Designing a minibinder against a putative antitoxin

The target is a putative antitoxin from a Methanophagales archaeon and contains a helix-turn-helix domain. Its binding site combines helices in the middle of the sequence with an extended loop and a helix near the C-terminus.

Target sequence: MIFIMAAKNIDIIEMQIDALVKAGYYHSISDITKSAFRVLLESKSDLKVASAVELYKMGKISLSRGAEIAGVSLEEFKEVLADKGVVRTLSPSPDIDDNVAMILEGTD

Starting binder, a helical protein of 88 residues: SEDIEDEIEDIFERYGEPDEDEVEEVFLKILKEGVYVFLRRGYYTEDDEDYIIERVEEKLEDFEPEEIRRRLRKLRRFFRFLYRRMRR

Predicted complex (target, then binder):
């Protein structure tokens, strides 16, 4: 059931934001909005994970960085990606197969 | 910069000598942390990092624990090879 209170809360929140900026607790509406969003992401693990997944899909972060942003282990992040059907084609540098071979020395 | 060797040595010291049940996990942790040292310095891209880790992880499934231990000892030499190529 959707309450009319949700619409009123949006109006009240705008008034509270304006009041806090006017009183000098924040420099600008932009500053308080960014601060509020950081708190939201810190408090909602699902959004941290979702944002990490989207950044990974865009190719903007590695698996390791995605796991760090999501607040989970690398293996857990891989499982999240698999569950969501996320596949990304890697474009490694031309020399990377030589580096893999050096790491594995003696592999076929 | 010239502290890459210290960073790599700190990584190896942190994990010590893993037992047979831990050696694959420790190898991958050291690999991931060491590759990240080079990623931060622009030697690797994010795709390079993911490719290395994925391909190495796949191949380690085929190795016995003592084979992984021998490769763990050689992993230090690989990182030394990399930082020597980065020196001016």

The binder's third helix runs past target Ser62, the loop from Arg88 to Ser93, and the helix bearing Ile96 and Ile103, which the binder's second and fourth helices also touch. All structures, and all verdicts on whether binding improves, worsens or holds, are computed rather than measured. Each variant is made from and compared with the parent, meaning the best design so far.

What does Glu46Asn do? In the binder's third helix, Glu46 rests against target Ile61 and Ser62.

Result: The variant is a better predicted binder and becomes the parent. Asn46 keeps those contacts and adds a hydrogen bond to the backbone of target Lys60. An amide can donate a hydrogen bond to a backbone carbonyl, which a carboxylate cannot, and this probably explains the gain.

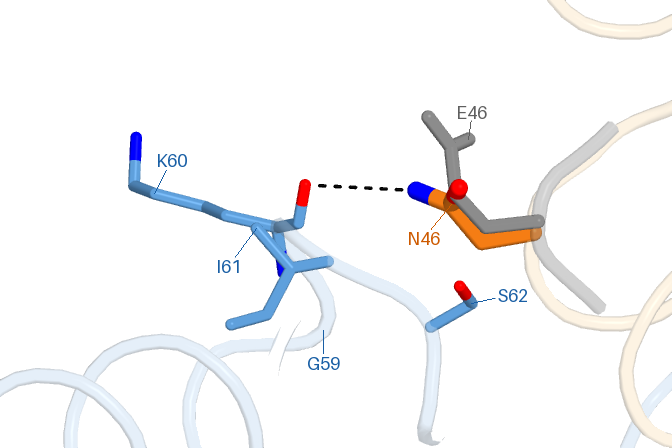
Glu46Asn beside target Gly59 to Ser62, with the old side chain gray, the new one orange and target residues blue. Throughout, dashed lines are the polar contacts of just the one model drawn; the description keeps to bonds found in a majority of the models.

How does Tyr36Gln/Tyr44His fare? Binder Tyr36, in the second helix, grazes target Arg65, while the binder's loop residue Tyr44 lies against target Ile96 and hydrogen-bonds to Asn99.

Result: It ranks far lower, and no reliable bound arrangement emerges. Histidine may be too short to replace tyrosine at position 44, but either substitution could be responsible.

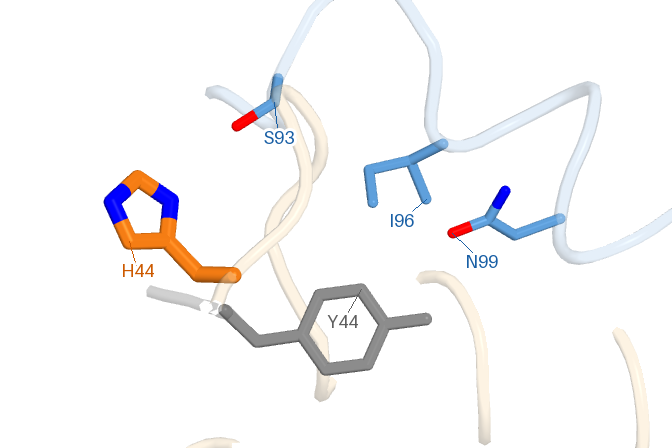
Tyr44His overlaid on the parent's pose, with target Ser93, Ile96 and Asn99.

What follows from Lys74Gln, where the binder's fourth helix meets target Gly106?

Result: The substitution is predicted to be tolerated, with about the same rank, and is not kept. Gln74 only brushes target Met102, Ile103 and Gly106, and binder Leu31 loses contact with Ile103. The lysine's charge seems to matter little here.

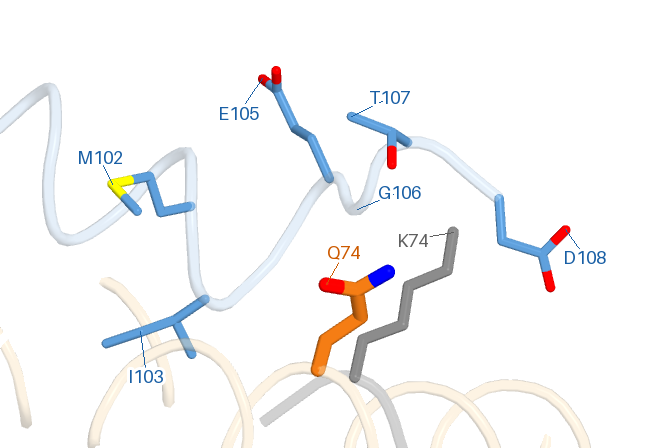
Lys74Gln near target Met102, Ile103 and Glu105 to Asp108.

What happens with Tyr36Asp/Ile52Gly? Binder Tyr36 lightly touches target Arg65, and Ile52, in the binder's third helix, sits against target Ile96.

Result: This is a far poorer predicted binder, whose placement on the target is uncertain. Glycine removes a hydrophobic side chain and tends to destabilize helices, a plausible cause, though its effect cannot be separated from that of losing Tyr36.

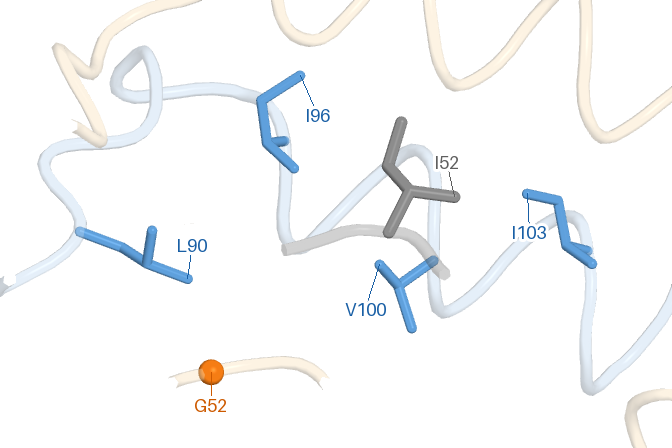
Ile52Gly overlaid on the parent's pose, with target Leu90, Ile96, Val100 and Ile103.

How does Lys32Ala/Lys74Gln compare? Lys32, in the binder's second helix, just reaches target Leu74, and binder Lys74 contacts target Gly106.

Result: The pair ranks higher and is carried forward. Ala32 grazes target Ser64, Gln74 rests on target Gly106, and binder Leu31 loses contact with target Ile103. Since Lys74Gln alone makes little difference, Lys32Ala probably contributes, by itself or in combination. The contacts do not show why.

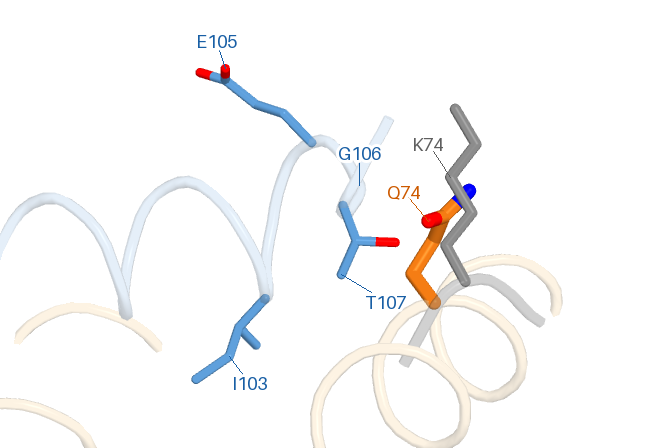
Lys74Gln with target Ile103, Glu105, Gly106 and Thr107.

What if Asn46Glu/Gln74Lys restores the starting residues at these positions? Binder Asn46 now hydrogen-bonds to the target backbone at Lys60 and Ser62 and lies against Ile61 and Ser62. Binder Gln74 touches target Gly106.

Result: The reversal is predicted to be damaging. Glu46 keeps the packing but loses the hydrogen bonds, and Lys74 moves to target Asp108. A salt bridge from binder Asp50 to target Arg88 and renewed contact between binder Leu31 and target Ile103 do not compensate. Given the earlier single substitutions, losing the amide at position 46 is the likelier cause.

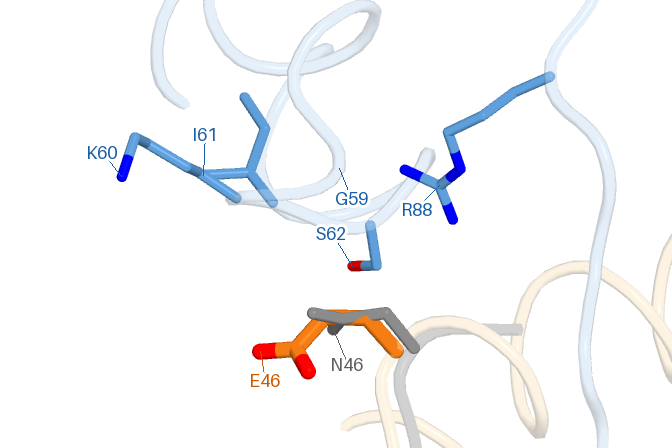
Asn46Glu beside target Gly59 to Ser62 and Arg88.

What is the effect of Asp47Glu in the third helix? Binder Asp47 forms a salt bridge with target Arg88, touches Leu90 and Ser91, and hydrogen-bonds to the Ser91 backbone.

Result: The variant is a poorer predicted binder. Glu47 retains only the packing against target Ser91. The charge is unchanged, so the extra methylene probably carries the carboxylate out of position.

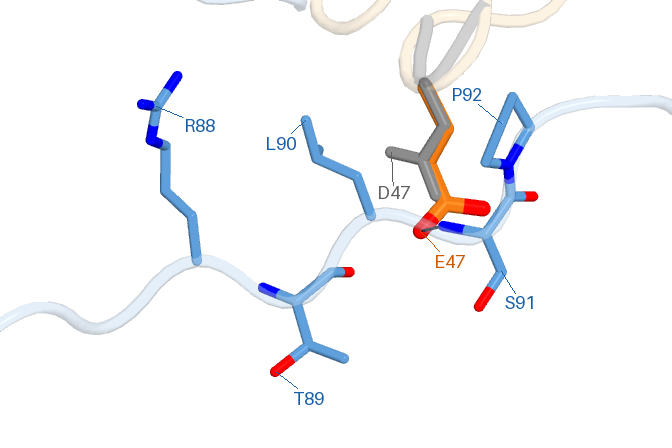
Asp47Glu alongside target Arg88 to Pro92.

How does the neighboring substitution Asp48Tyr fare? Binder Asp48 hydrogen-bonds to the backbone and side chain of target Ser93 and touches Ile96.

Result: It is predicted to be severely damaging, and the complex cannot be modelled with confidence. A bulky ring is unlikely to reproduce the bonds that a compact carboxylate makes with this loop.

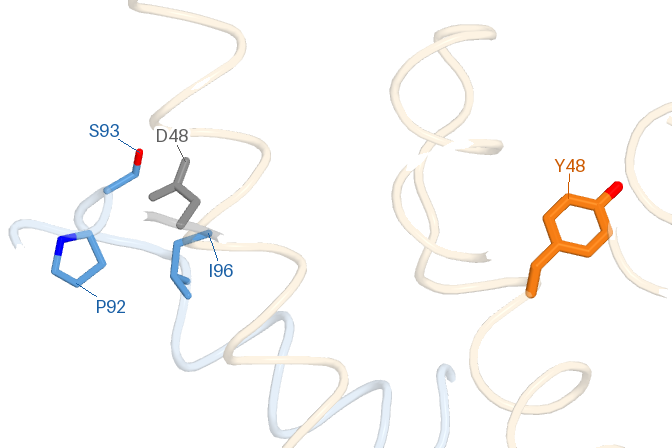
Asp48Tyr overlaid on the parent's pose, with target Pro92, Ser93 and Ile96.

And Asp48Gln, which puts an amide in place of the acid that meets target Ser93 and Ile96?

Result: This too ranks far lower. Gln48 still touches Ile96 but makes no hydrogen bond to Ser93. Binder Asp47 also loses its hold on target Ser91, as does binder Asp50 on target Leu90, suggesting that Asp48 helps seat its neighbors along the loop.

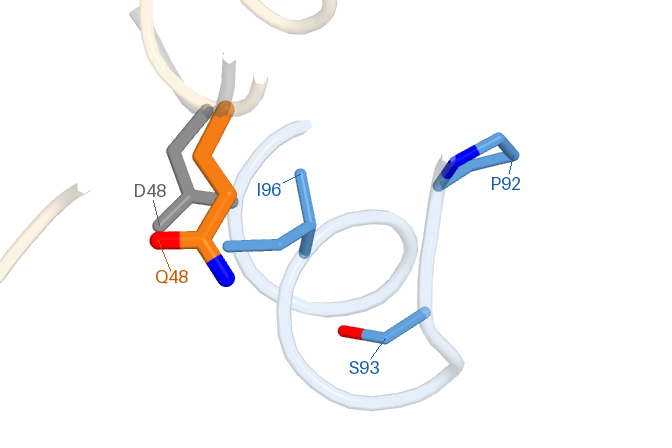
Asp48Gln facing target Pro92, Ser93 and Ile96.

What does Tyr51Ser do? In the binder's third helix, Tyr51 lies against target Leu90, Pro92, Ile96 and Asp97 and hydrogen-bonds to Asp97.

Result: The variant is a far poorer predicted binder, with no dependable model of the complex. Serine keeps a hydroxyl but is probably too short to reach Asp97 or cover the nonpolar surface beneath the ring.

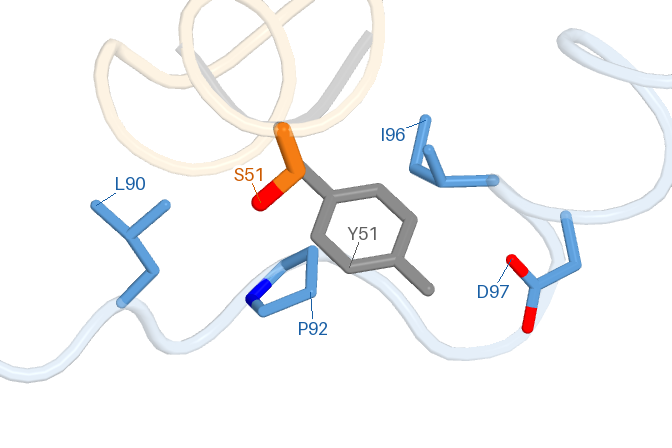
Tyr51Ser overlaid on the parent's pose, with target Leu90, Pro92, Ile96 and Asp97.

What comes of Asp48Lys/Phe81Gln? It reverses the binder's charge beside target Ser93 and Ile96 and replaces a fourth-helix ring that lies on target Met102.

Result: The pair ranks much lower. Lys48 keeps contact with target Ile96 and gains a salt bridge to Asp95, but the Ser93 bonds disappear, and Gln81 only skims target Met102 and Thr107. Binder Asp47 loses target Leu90 and Ser91, although binder Glu54 gains target Lys78 and Leu90, and binder Val56 gains target Val100. Either substitution may contribute, and the new contacts apparently cannot replace those lost.

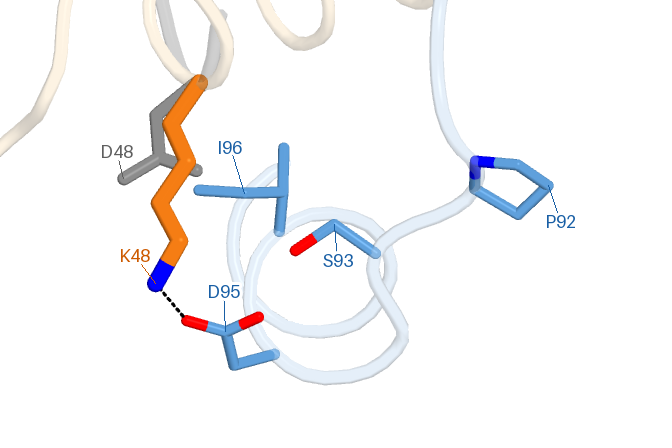
Asp48Lys with target Pro92, Ser93, Asp95 and Ile96.

How does Glu49Leu compare? Binder Glu49, in the third helix, hydrogen-bonds to target Ser62.

Result: The substitution is predicted to be damaging. Leu49 rests against Ser62, and binder Leu31 regains target Ile103. Leucine cannot accept a hydrogen bond from the serine, which is the likely cost.

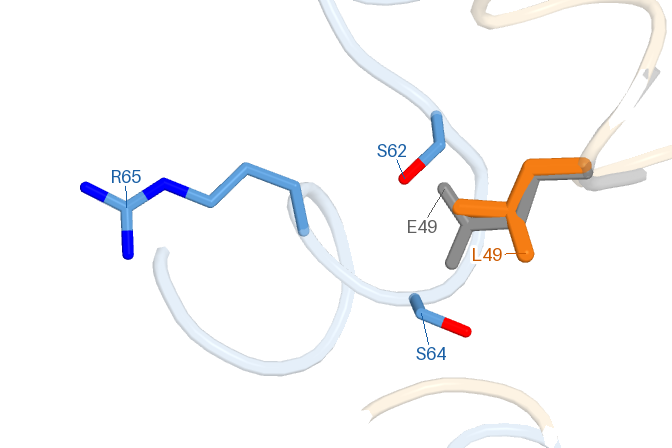
Glu49Leu near target Ser62, Ser64 and Arg65.

What about Asp48Val, which places a small branched side chain where the aspartate bonds to target Ser93 and touches Ile96?

Result: Valine makes a much poorer predicted binder, and its position on the target is unresolved. Similar size seems insufficient without a group that can hydrogen-bond to Ser93.

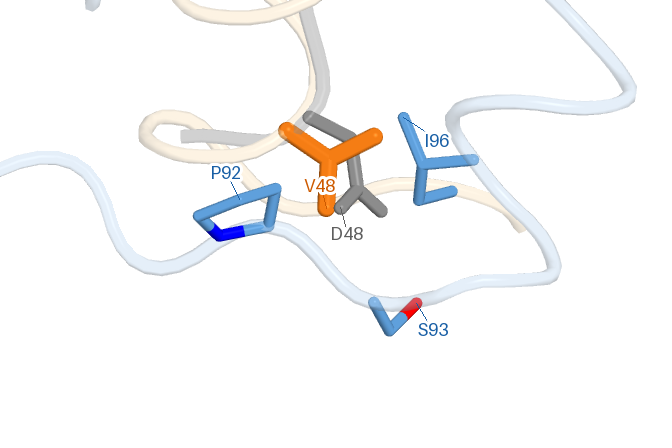
Asp48Val overlaid on the parent's pose, with target Pro92, Ser93 and Ile96.

What happens with Leu39Ala? Leu39, in the binder's second helix, has no consistent contact with the target.

Result: The substitution is predicted to be advantageous and joins the parent. Ala39 makes no lasting contact either, but binder Tyr36 now lies against target Ser64 and hydrogen-bonds to Glu68. The effect appears indirect: a smaller side chain one helical turn away may let the tyrosine settle onto the target.

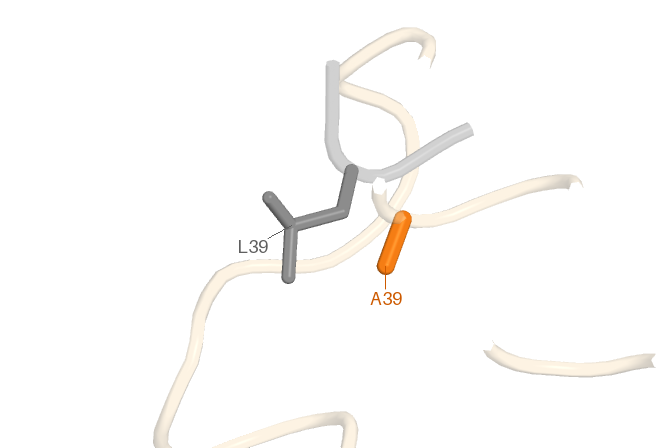
Leu39Ala, with no target residue close enough to be drawn.

What is the effect of Tyr51Arg? In this parent, binder Tyr51 covers target Pro92, Ile96 and Asp97 and hydrogen-bonds to Asp97.

Result: It ranks far lower. Instead of pairing with Asp97, Arg51 touches target Leu90, Ser93 and Ile96 and bonds to the Ser91 backbone. Binder Val56 and Lys59 gain target Val100, but binder Tyr36 loses target Ser64 and Glu68, and binder Asp48 loses its bond to the Ser93 backbone. A flexible, charged chain seems unable to position the interface as the ring does.

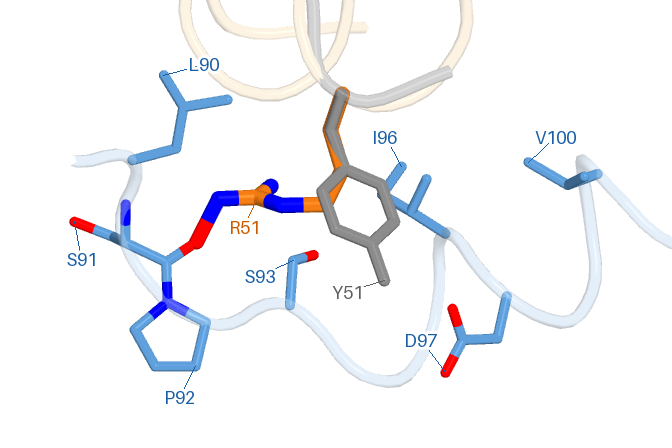
Tyr51Arg among target Leu90 to Ser93, Ile96, Asp97 and Val100.

How does Tyr51Arg/Glu57Ser fare? Besides the ring on target Pro92, Ile96 and Asp97, it replaces third-helix Glu57, which forms a salt bridge with target Lys78 but sits near the negative charge of target Glu75.

Result: The combination is predicted to be severely damaging and gives no trustworthy bound structure. Serine would remove both the repulsion and the salt bridge, but its own effect is unclear, since Tyr51Arg alone already ranks far lower.

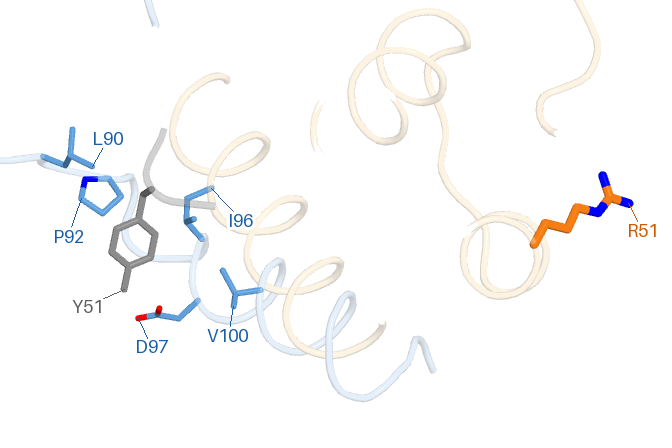
Tyr51Arg overlaid on the parent's pose, with target Leu90, Pro92, Ile96, Asp97 and Val100.

What follows from Glu67Gln, at a fourth-helix position with no regular target contact?

Result: The rank is essentially unchanged, and the parent stays. Gln67 also has no regular partner on the target, so this charge probably matters little to the interface.

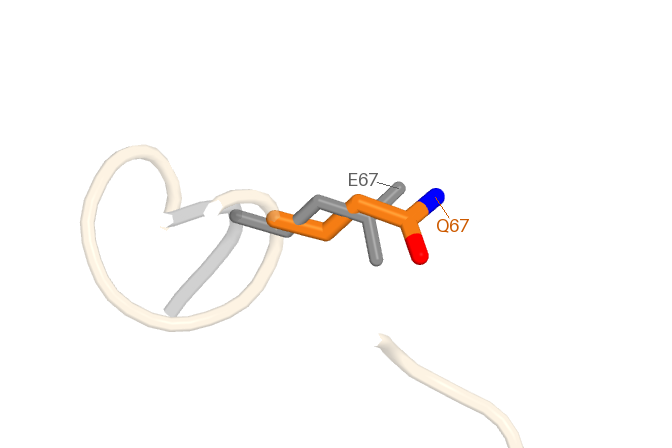
Glu67Gln, with no target residue near enough to appear.

What does Leu60Ile do? Leu60, in the binder's third helix, just brushes target Leu104.

Result: It is predicted to be tolerated, ranking about the same, and is not kept. Ile60 makes the same light contact, while binder Phe27 loses target Ile103. Either hydrophobic shape seems to serve at this edge.

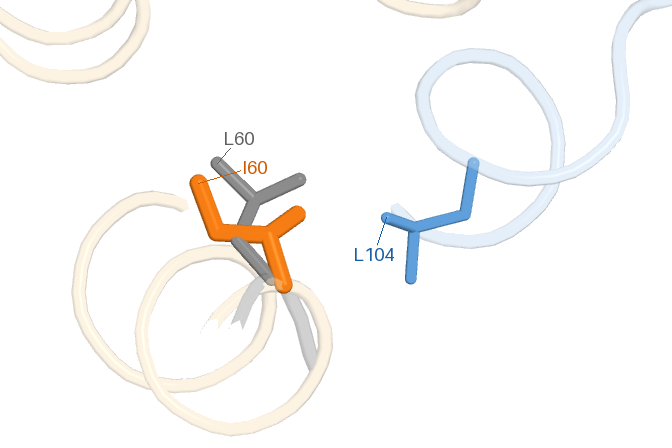
Leu60Ile beside target Leu104.

How does Asp48Val/Asp50Gln compare? Binder Asp48 bonds to target Ser93 and touches Ile96. Asp50, in the same binder helix, contacts target Ser62, Leu63 and Leu90 and hydrogen-bonds to the Leu63 backbone.

Result: This is a far poorer predicted binder that cannot be placed reliably. Asp48Val alone behaves similarly, so the variant says little about position 50.

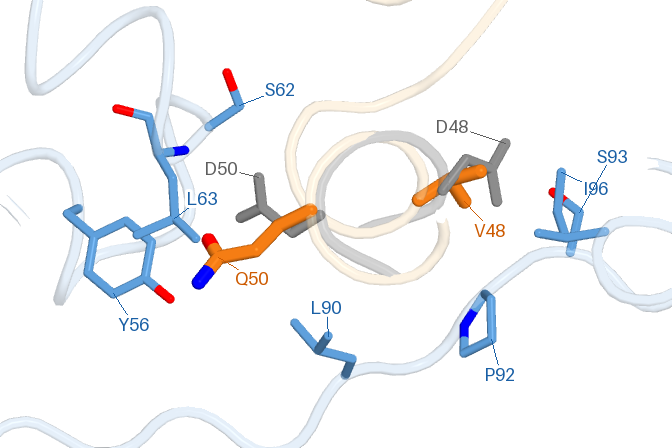
Asp48Val/Asp50Gln overlaid on the parent's pose, with target Tyr56, Ser62, Leu63, Leu90, Pro92, Ser93 and Ile96.

The best design overall carries Lys32Ala/Leu39Ala/Glu46Asn/Lys74Gln. It is a far better predicted binder than the starting design, and its interface is modelled with confidence.

Final sequence: SEDIEDEIEDIFERYGEPDEDEVEEVFLKILAEGVYVFARRGYYTNDDEDYIIERVEEKLEDFEPEEIRRRLRQLRRFFRFLYRRMRR

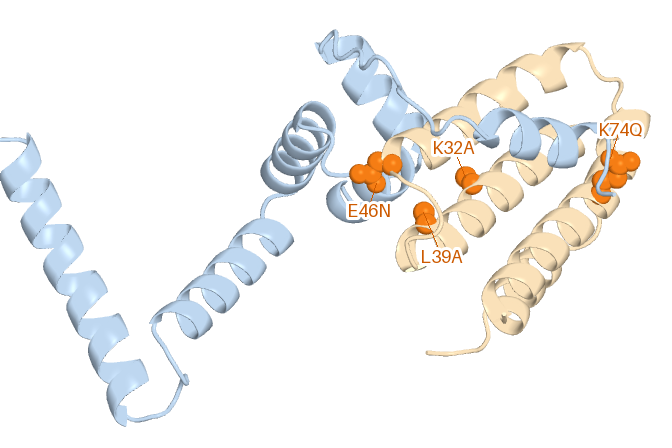
The final complex, with the target pale blue, the binder pale orange and the side chains that differ from the start as orange spheres.

Against this target, the predictions favor a third helix with short polar side chains that bond to the target backbone: Asn46 for target Gly59, Lys60 and Ser62, Asp47 for Ser91, with a salt bridge to Arg88, and Asp48 for Ser93. They also favor a hydrogen-bond acceptor at binder position 49, facing target Ser62, and tyrosine at 51, covering target Pro92 and Ile96 and reaching Asp97. In the second helix they prefer alanine at 39 and, alongside Gln74, at 32.

Binder Tyr36, Tyr44, Asp50, Ile52, Glu57 and Phe81 also contact the target, though no variant isolates their contributions. Binder Phe27, Leu31, Leu75 and Phe78 form an untested hydrophobic patch around target Ile103. Conservative substitutions at binder positions 60 and 67 appear tolerated. The predictions argue against glutamate at 46 or 47 and leucine at 49, and most strongly against replacing Asp48 or Tyr51, even when the replacement makes new contacts.